A nanobody against an acidic helix of FMN dependent NADH:quinone oxidoreductase

A helical surface that mixes charged and nonpolar side chains poses two problems at once. Its glutamates need polar partners if they are to give up water, while the alanine, leucine and valine beside them call for close nonpolar packing. This site on an FMN dependent NADH:quinone oxidoreductase from Actinomycetota presented both problems to a nanobody. All structures and binding outcomes here were predicted by a computer model, and none was measured.

Target sequence: MSYLLRVSVSLRGEKSWSLKLRDEFTEQFLAVHPGVEVRDRHTFPIPHLSLAEMVAGQTRVADQTPEQSAAFALGNELSEEVLNASAIVISTPMNNWGPPSSLKAWFDRIINSKTYYREIPALRGIPITFIVASGGIFSFGDTTKHDHLRPLLIECVTRLGADDYVFVNCDPTIPLDAKKLAPDAPESGYLRAQREIPPAAARIRK

Starting nanobody: QVQLQESGGGLVQPGGSLRLSCAASGTIVRNSSLGWYRQAPGKERELVASIFTSGSILYAESVEGRFTISRDNVKNTLYLQMNSLKPEDTAMYYCRDIRRNSWGQGTQVTVSS

A model of the two together, with the target as the first chain:
Amino acid sequence: MSYLLRVSVSLRGEKSWSLKLRDEFTEQFLAVHPGVEVRDRHTFPIPHLSLAEMVAGQTRVADQTPEQSAAFALGNELSEEVLNASAIVISTPMNNWGPPSSLKAWFDRIINSKTYYREIPALRGIPITFIVASGGIFSFGDTTKHDHLRPLLIECVTRLGADDYVFVNCDPTIPLDAKKLAPDAPESGYLRAQREIPPAAARIRK
Amino acid sequence: QVQLQESGGGLVQPGGSLRLSCAASGTIVRNSSLGWYRQAPGKERELVASIFTSGSILYAESVEGRFTISRDNVKNTLYLQMNSLKPEDTAMYYCRDIRRNSWGQGTQVTVSS
Repeated sequence: MSYLLRVSVSLRGEKSWSLKLRDEFTEQFLAVHPGVEVRDRHTFPIPHLSLAEMVAGQTRVADQTPEQSAAFALGNELSEEVLNASAIVISTPMNNWGPPSSLKAWFDRIINSKTYYREIPALRGIPITFIVASGGIFSFGDTTKHDHLRPLLIECVTRLGADDYVFVNCDPTIPLDAKKLAPDAPESGYLRAQREIPPAAARIRK
Repeated sequence: QVQLQESGGGLVQPGGSLRLSCAASGTIVRNSSLGWYRQAPGKERELVASIFTSGSILYAESVEGRFTISRDNVKNTLYLQMNSLKPEDTAMYYCRDIRRNSWGQGTQVTVSS
């Protein structure tokens, strides 16, 4: 095993429910995989994709000009982090029914000619854990029809060949943020998410 | 600095019981993710049982139903109760603070008739 890559999106820092769950996931992963490196990638403040970066990312590495190679430098760095990871955990809130803008910017850079044009797909056999927090309920019930985050996450990783991904769902967080519900209360979205962590971590044996 | 001291190992007959203790200092057992690991001769070190800050407990399949991990917050000590011991449980047993990657020195458990 090389490392666990932790891709994280949080403007709240240590107060983020998805980051608290990421830390619990990490501890359970490291219980089974002692000595594996943990590598962190924060998506904020990855900038939005420029035209030069888009053109360079669509150009096969062997065909890139020196100017395109320079424009692809961030995309290459982020792609190498993904290509060399043994497991990936992506922790994110929902923003406006979809991904935070910085998470989208990260995906814009890792979906490129280097990761797409491969005999063995980039994410084939790489276990991916999504930890998703939202203020309202989006992971179950009638409101799932308004969830545009989980379908996007699935499309992005499966386009790169992912065949092993699971979700840890922390919703709703509004009652927790308002302190109207304790995190360990029976109906807590956080407690439900905590119960999803052990099977998510335990499945990563390879 | 975390320090972990295992004790309670020894020689026991198959079917017997043993309780391992791990006295901790420099960390608070109630607030830590802790685990028991073992290494048999010629094998890699493997997880036996862990207890996390969330309260979740994980057991290896080979010990589930026979071993119980617990902690005593007053004594600041982690325990492993080992029942129905088998010869294949023979190993050096280690206590670990998972987040800090700190290990004890180990205590030998030998299951032999």

Residues are numbered sequentially along each chain, without an antibody numbering scheme. At the start, binder S33 in CDR1 hydrogen bonded to target E27, while binder F52 in CDR2 and I98 in CDR3 lay against the helix around target A31. From the framework, Y37 hydrogen bonded to the backbone of target A31, and L47 covered target A31 and V32. Binder R96 reached target L30 and P34. Each trial mutated the template, meaning the best nanobody so far, and was compared with it.

Trial 1 combined S33T, S50T, S56R and I98L. S33 bonded to target E27, and I98 rested on target E27, L30 and A31. In CDR2, S50 only grazed target A31, and S56 target Q28 and P198. Computed binding went down sharply, and the model could not place the nanobody reliably, so no single mutation could be blamed.

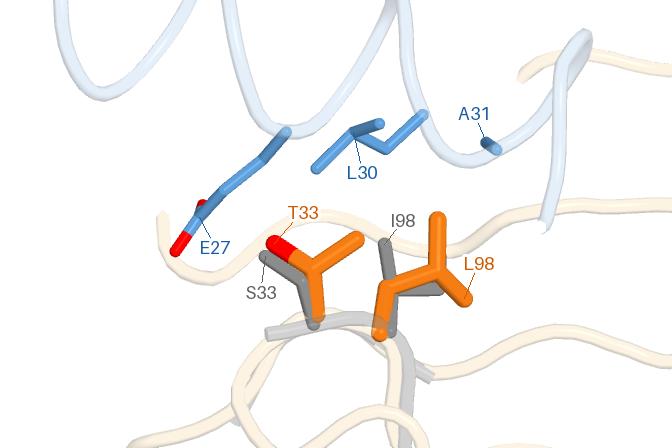
I98L and S33T are laid onto the template's pose, with old side chains gray, new ones orange, and target E27, L30 and A31 blue. Throughout, dashed lines are the polar contacts of just the one model drawn; the text follows the consensus of the predictions, so the two can differ.

Trial 2 paired S54L with R96F. S54 in CDR2 skimmed target E24, Q28 and Q194, while R96 hydrogen bonded to the backbone of target L30 and leaned on P34. Computed binding went down, with no dependable pose. Phenylalanine's side chain cannot donate a hydrogen bond, which may have contributed.

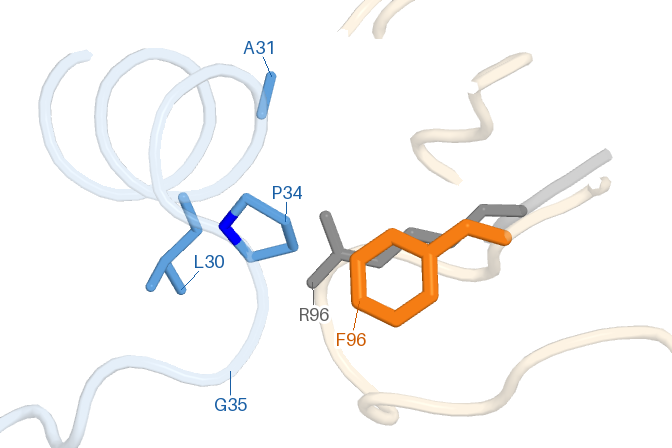
R96F is shown beside target L30, A31, P34 and G35.

In trial 3, S33Y replaced the serine bonded to target E27, and S54R the serine near target E24. The result was a large fall in computed binding and an uncertain pose. Arginine might seem suited to an acidic patch, but either larger side chain could have crowded the helix.

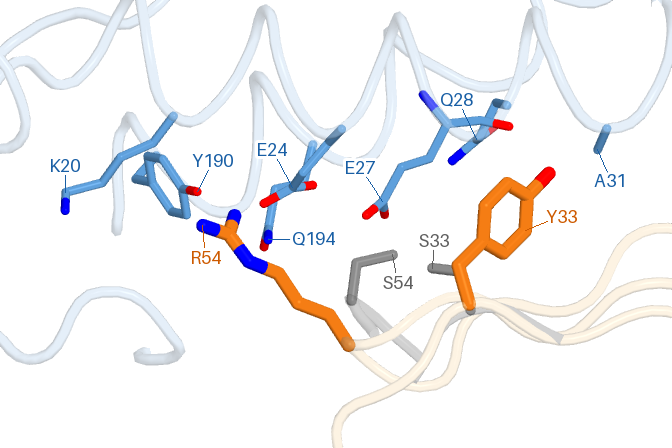
S33Y and S54R are overlaid on the template's pose near target E24, E27 and Q28.

Trial 4 made S33R, L58V, R96K and I98G. L58 in CDR2 lightly touched target V32, and the other three positions held target E27, L30, A31 and P34 between them. Computed binding dropped steeply. No trustworthy complex emerged, though glycine would be expected to give up the packing that isoleucine supplied.

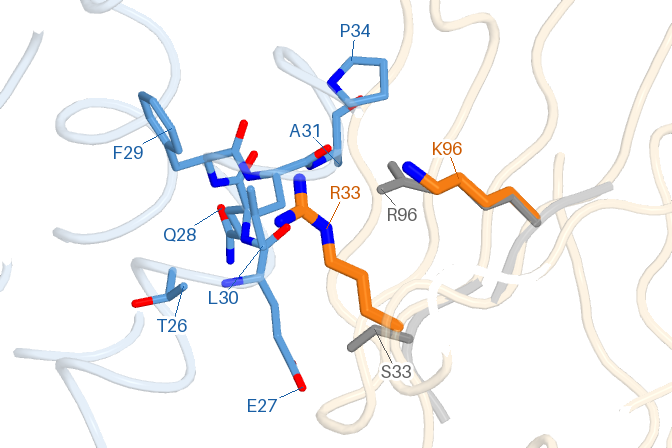
S33R and R96K appear on the template's pose with target E27, L30, A31 and P34.

Trial 5 introduced F52Y and I98T. F52 lay across target E27, Q28 and A31, and I98 across target E27, L30 and A31. Computed binding went far down, leaving the pose unresolved. Both mutations put a hydroxyl on a nonpolar side chain, and burying one without a partner may have been costly.

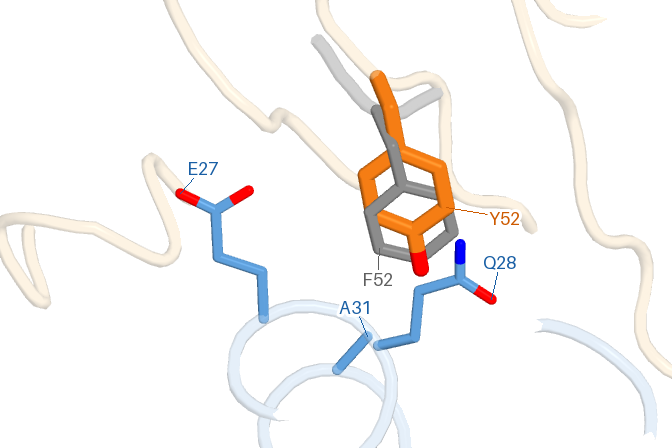
F52Y is laid onto the template's pose beside target E27, Q28 and A31.

Trial 6 tested T53F in CDR2 and R99L in CDR3, where both old residues only brushed target E27. A large loss of computed binding followed, with no reliable placement. Surrounding a carboxylate with nonpolar groups was plausibly unfavorable, as was the extra bulk at position 53.

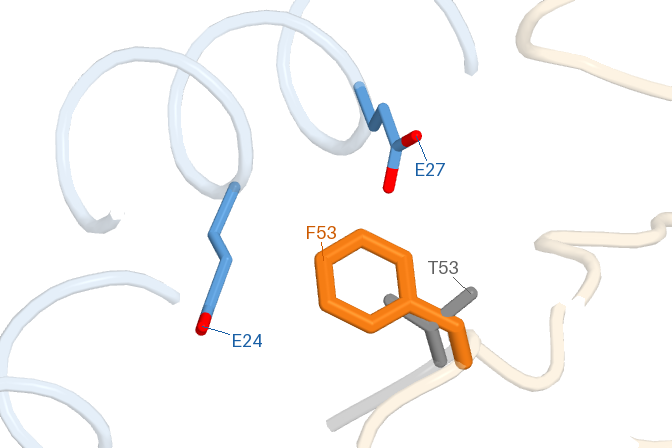
T53F appears on the template's pose near target E24 and E27.

Trial 7 joined S33A to R96N, changing the residues that hydrogen bonded to target E27 and to the backbone of target L30. Computed binding went up greatly, and this variant became the template. A33 packed against target E27, while N96 made no lasting contact. Target E27 also gained partners: binder T53 formed hydrogen bonds to it, including a backbone one, and binder R99 settled against it. The small alanine may have let the glutamate fit better among the loops, although the trial did not separate the two mutations.

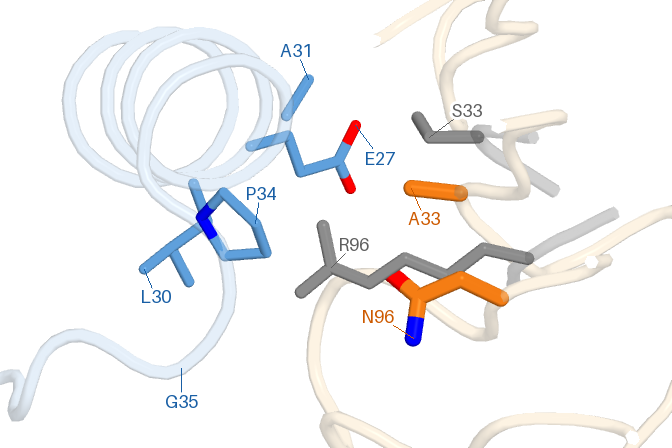
R96N and S33A are shown with target E27, L30, A31 and P34.

Trial 8 altered CDR3 with I98L and R99Y. I98 now rested on target L30 and A31, and R99 formed a salt bridge with target E27. Computed binding fell heavily. L98 kept only target A31, whereas Y99 hydrogen bonded to the backbone of target D23 and covered T26, E27 and L30. Binder Y37 also reached target P34. The added contacts apparently did not make up for the altered fit at position 98 or the lost salt bridge.

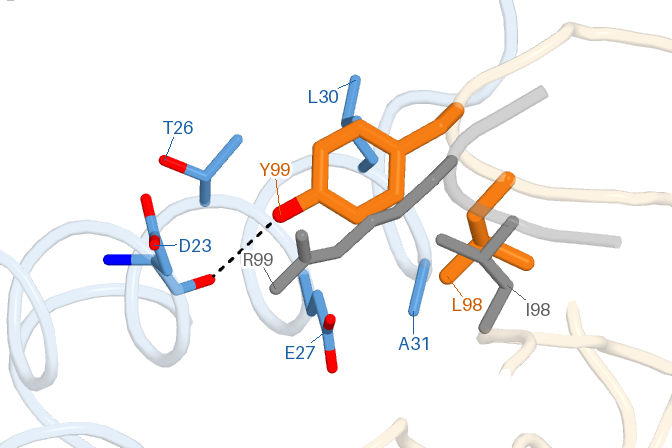
R99Y and I98L are shown against target D23, T26, E27, L30 and A31.

Trial 9 brought together A33I, S50K, F52V and I98F. A33 touched target E27, S50 grazed target A31, and F52 and I98 covered the helix from target E27 to A31. Computed binding went down a long way, and no credible pose remained. Enlarging three central side chains while shrinking another probably spoiled the match to the helix.

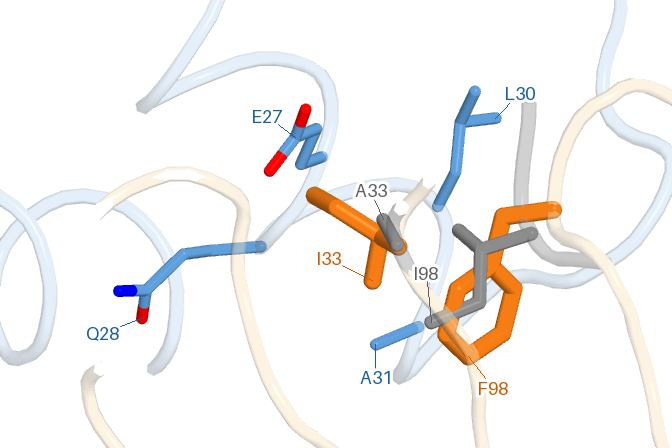
I98F and A33I are overlaid on the template's pose with target E27, Q28, L30 and A31.

Trial 10 made T53S and N96R. T53 hydrogen bonded to and packed against target E27, while N96 had no stable partner. Computed binding went up, and both mutations entered the template. S53 kept the hydrogen bonds, and the restored R96 regained the backbone of target L30 and its contact with P34. Binder S56 bonded to target Q28 and binder I98 touched target E27 again, though binder N101 and W103 left target G35 and P34. Arginine's reach probably helped, which suggested that the gain in trial 7 owed more to alanine than to asparagine.

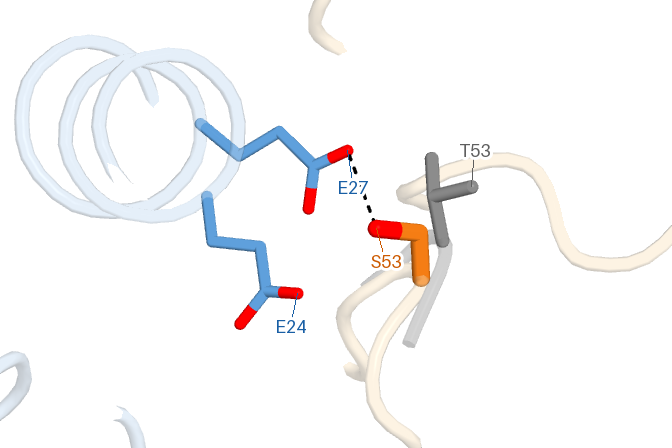
T53S is shown next to target E24 and E27.

Trial 11 combined R30K, S54N, L58K and R99I. Binder R30 in CDR1 had no consistent contact, S54 skimmed target E24 and Q194, L58 brushed target V32, and R99 held its salt bridge to target E27. Computed binding went down sharply. With the pose uncertain, contacts offered no explanation.

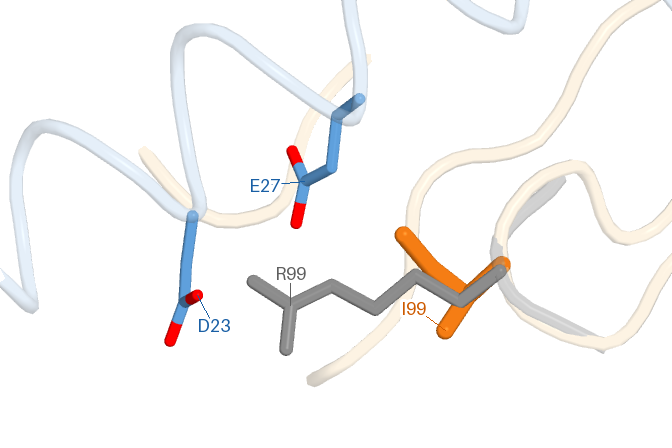
R99I is laid onto the template's pose near target D23 and E27.

Trial 12 applied only S54N and R99I, at the positions facing target E24 and E27. Computed binding stayed about level, and the template was kept. N54 hydrogen bonded to target E24, and I99 packed against target E27 without a salt bridge. Binder Y37 and W103 picked up target P34, while S56 lost target Q28 and I98 lost target E27. These exchanges seemed to cancel. The comparison also pointed to R30K, L58K or both as the source of the fall in trial 11.

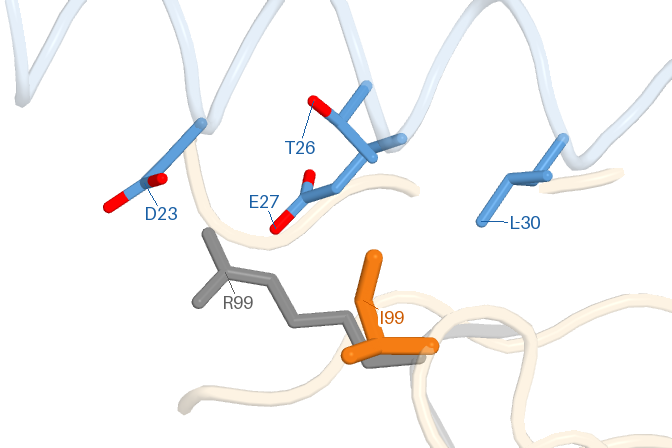
R99I is shown with target D23, T26, E27 and L30.

In trial 13, A33R replaced the alanine against target E27, and R96D the arginine at target L30 and P34. Computed binding dropped far below the template's, without a settled pose. Position 33 probably lacked room for arginine despite the attractive charge, and aspartate cannot donate a hydrogen bond to a backbone carbonyl.

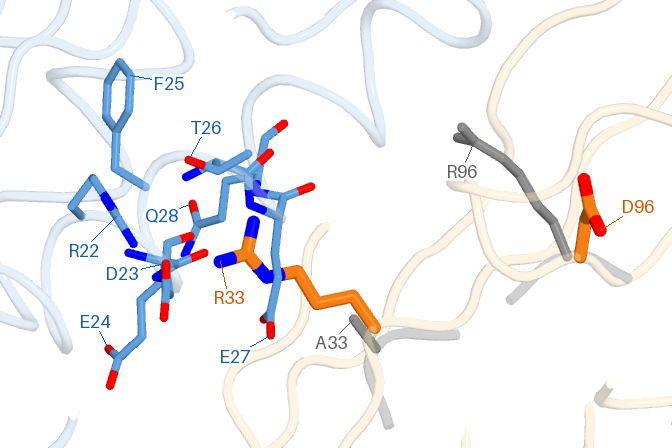
A33R and R96D appear on the template's pose along target R22 to Q28.

Trial 14 combined I28T and S32K in CDR1 with S54N and R99I. Neither CDR1 residue touched the target steadily, while S54 lay near target E24 and R99 paired with target E27. Computed binding went up, and all four were carried forward. N54 both bonded to and packed against target E24, and I99 rested on target E27. As in trial 12, S56 lost target Q28 and I98 lost target E27. Only the CDR1 pair distinguished the two variants, yet T28 and K32 made no stable contact. They may have acted indirectly, through loop shape or lysine's attraction to an acidic surface.

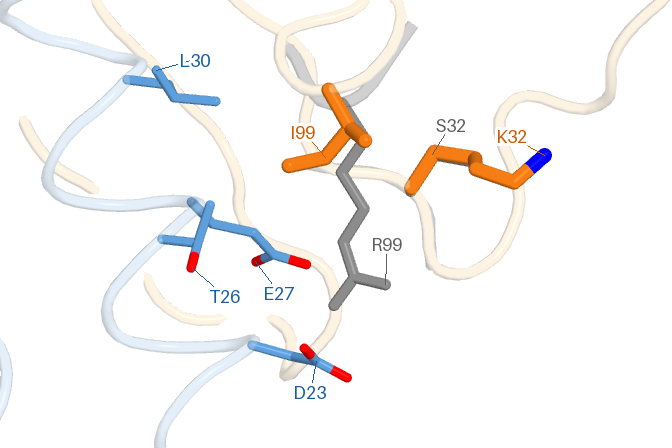
R99I and S32K are shown with target D23, T26, E27 and L30.

Trial 15 tested A33S and S53Y, where A33 packed against target E27 and S53 hydrogen bonded to it. There was a steep decline in computed binding, and the model found no convincing placement. Tyrosine may have crowded the glutamate, as phenylalanine may have in trial 6, but the return of serine at position 33 could also have mattered.

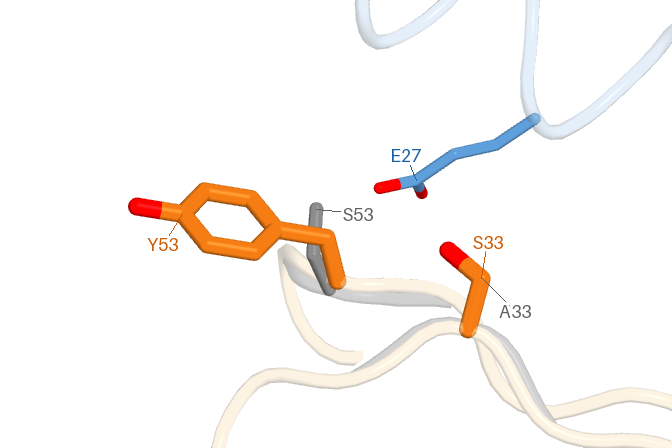
S53Y and A33S are overlaid on the template's pose beside target E27.

Trial 16 introduced L58F and I98M. L58 grazed target V32, and I98 sat on target L30 and A31. Computed binding went down greatly, with the pose in doubt. Both replacements were still nonpolar, so size or shape seemed to matter at one or both positions.

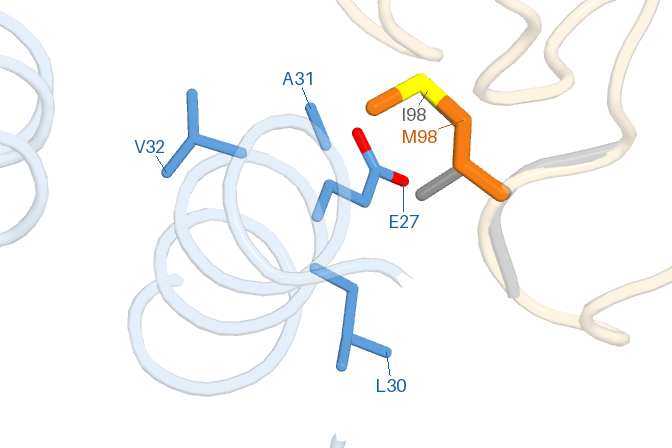
I98M appears on the template's pose near target E27, L30, A31 and V32.

Trial 17 made L58H and, in CDR3, N101V. The old residues had only faint contact with target V32 and P34, respectively. Computed binding fell by a large margin. H58 had no lasting contact, V101 packed against target G35, and binder R96 lost its hydrogen bond to the backbone of target L30. Changes at the rim may therefore have disturbed a more central interaction.

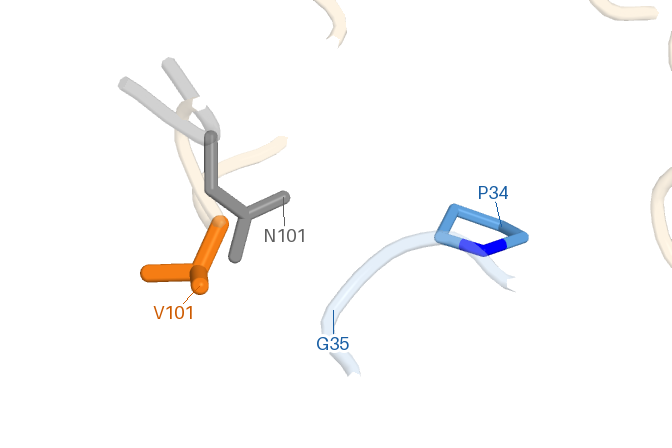
N101V is shown beside target P34 and G35.

Trial 18 combined A33N, S50F, F52L and S53K. A33, F52 and S53 all met target E27, F52 also covered target Q28 and A31, and S50 brushed target A31. Computed binding went far down, and no reliable complex was predicted. Reshaping so much of the surface around the glutamate probably disrupted its fit.

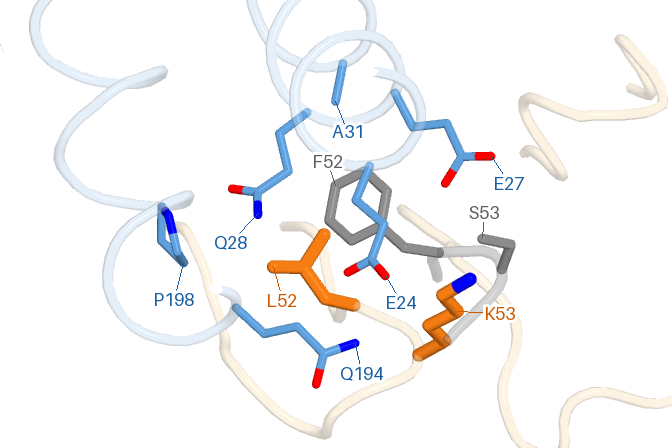
F52L and S53K are laid onto the template's pose with target E24, E27, Q28 and A31.

The best design was the template from trial 14, with computed binding far above that of the start. It carried I28T, S32K, S33A, T53S, S54N and R99I, while position 96 had returned to arginine.

Final nanobody: QVQLQESGGGLVQPGGSLRLSCAASGTTVRNKALGWYRQAPGKERELVASIFSNGSILYAESVEGRFTISRDNVKNTLYLQMNSLKPEDTAMYYCRDIIRNSWGQGTQVTVSS

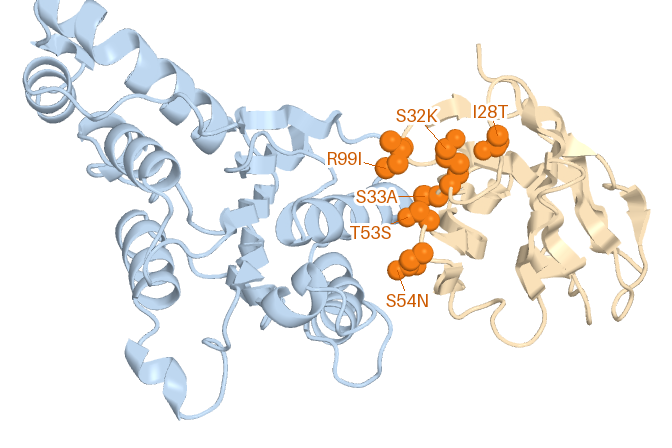
The whole final complex is shown with the target pale blue, the binder pale orange, and side chains that differ from the start as orange spheres.

The predictions favored a binder that fitted closely around target E27, with a small alanine at position 33, a hydrogen bonding serine at 53, and packing from F52 and I99. A salt bridge from position 99 was dispensable in variants where N54 bonded to target E24. Further along, the favored design covered target L30 and A31 with nonpolar side chains, using L47, F52 and I98, and bonded to the target backbone through Y37 and R96. Binder R96 and W103 rested against target P34, while T28 and K32 seemed to help as a pair without direct contact.

The predictions disfavored variants with bulky residues at binder positions 33 or 53, and every variant that replaced S50, F52, L58 or I98, even conservatively. Those mutations always came with others, so the warnings apply most firmly to the combinations tried. Overall, computed binding was best served by preserving the nonpolar core, leaving room for target E27, and offering hydrogen bonds to the target's glutamates and exposed backbone.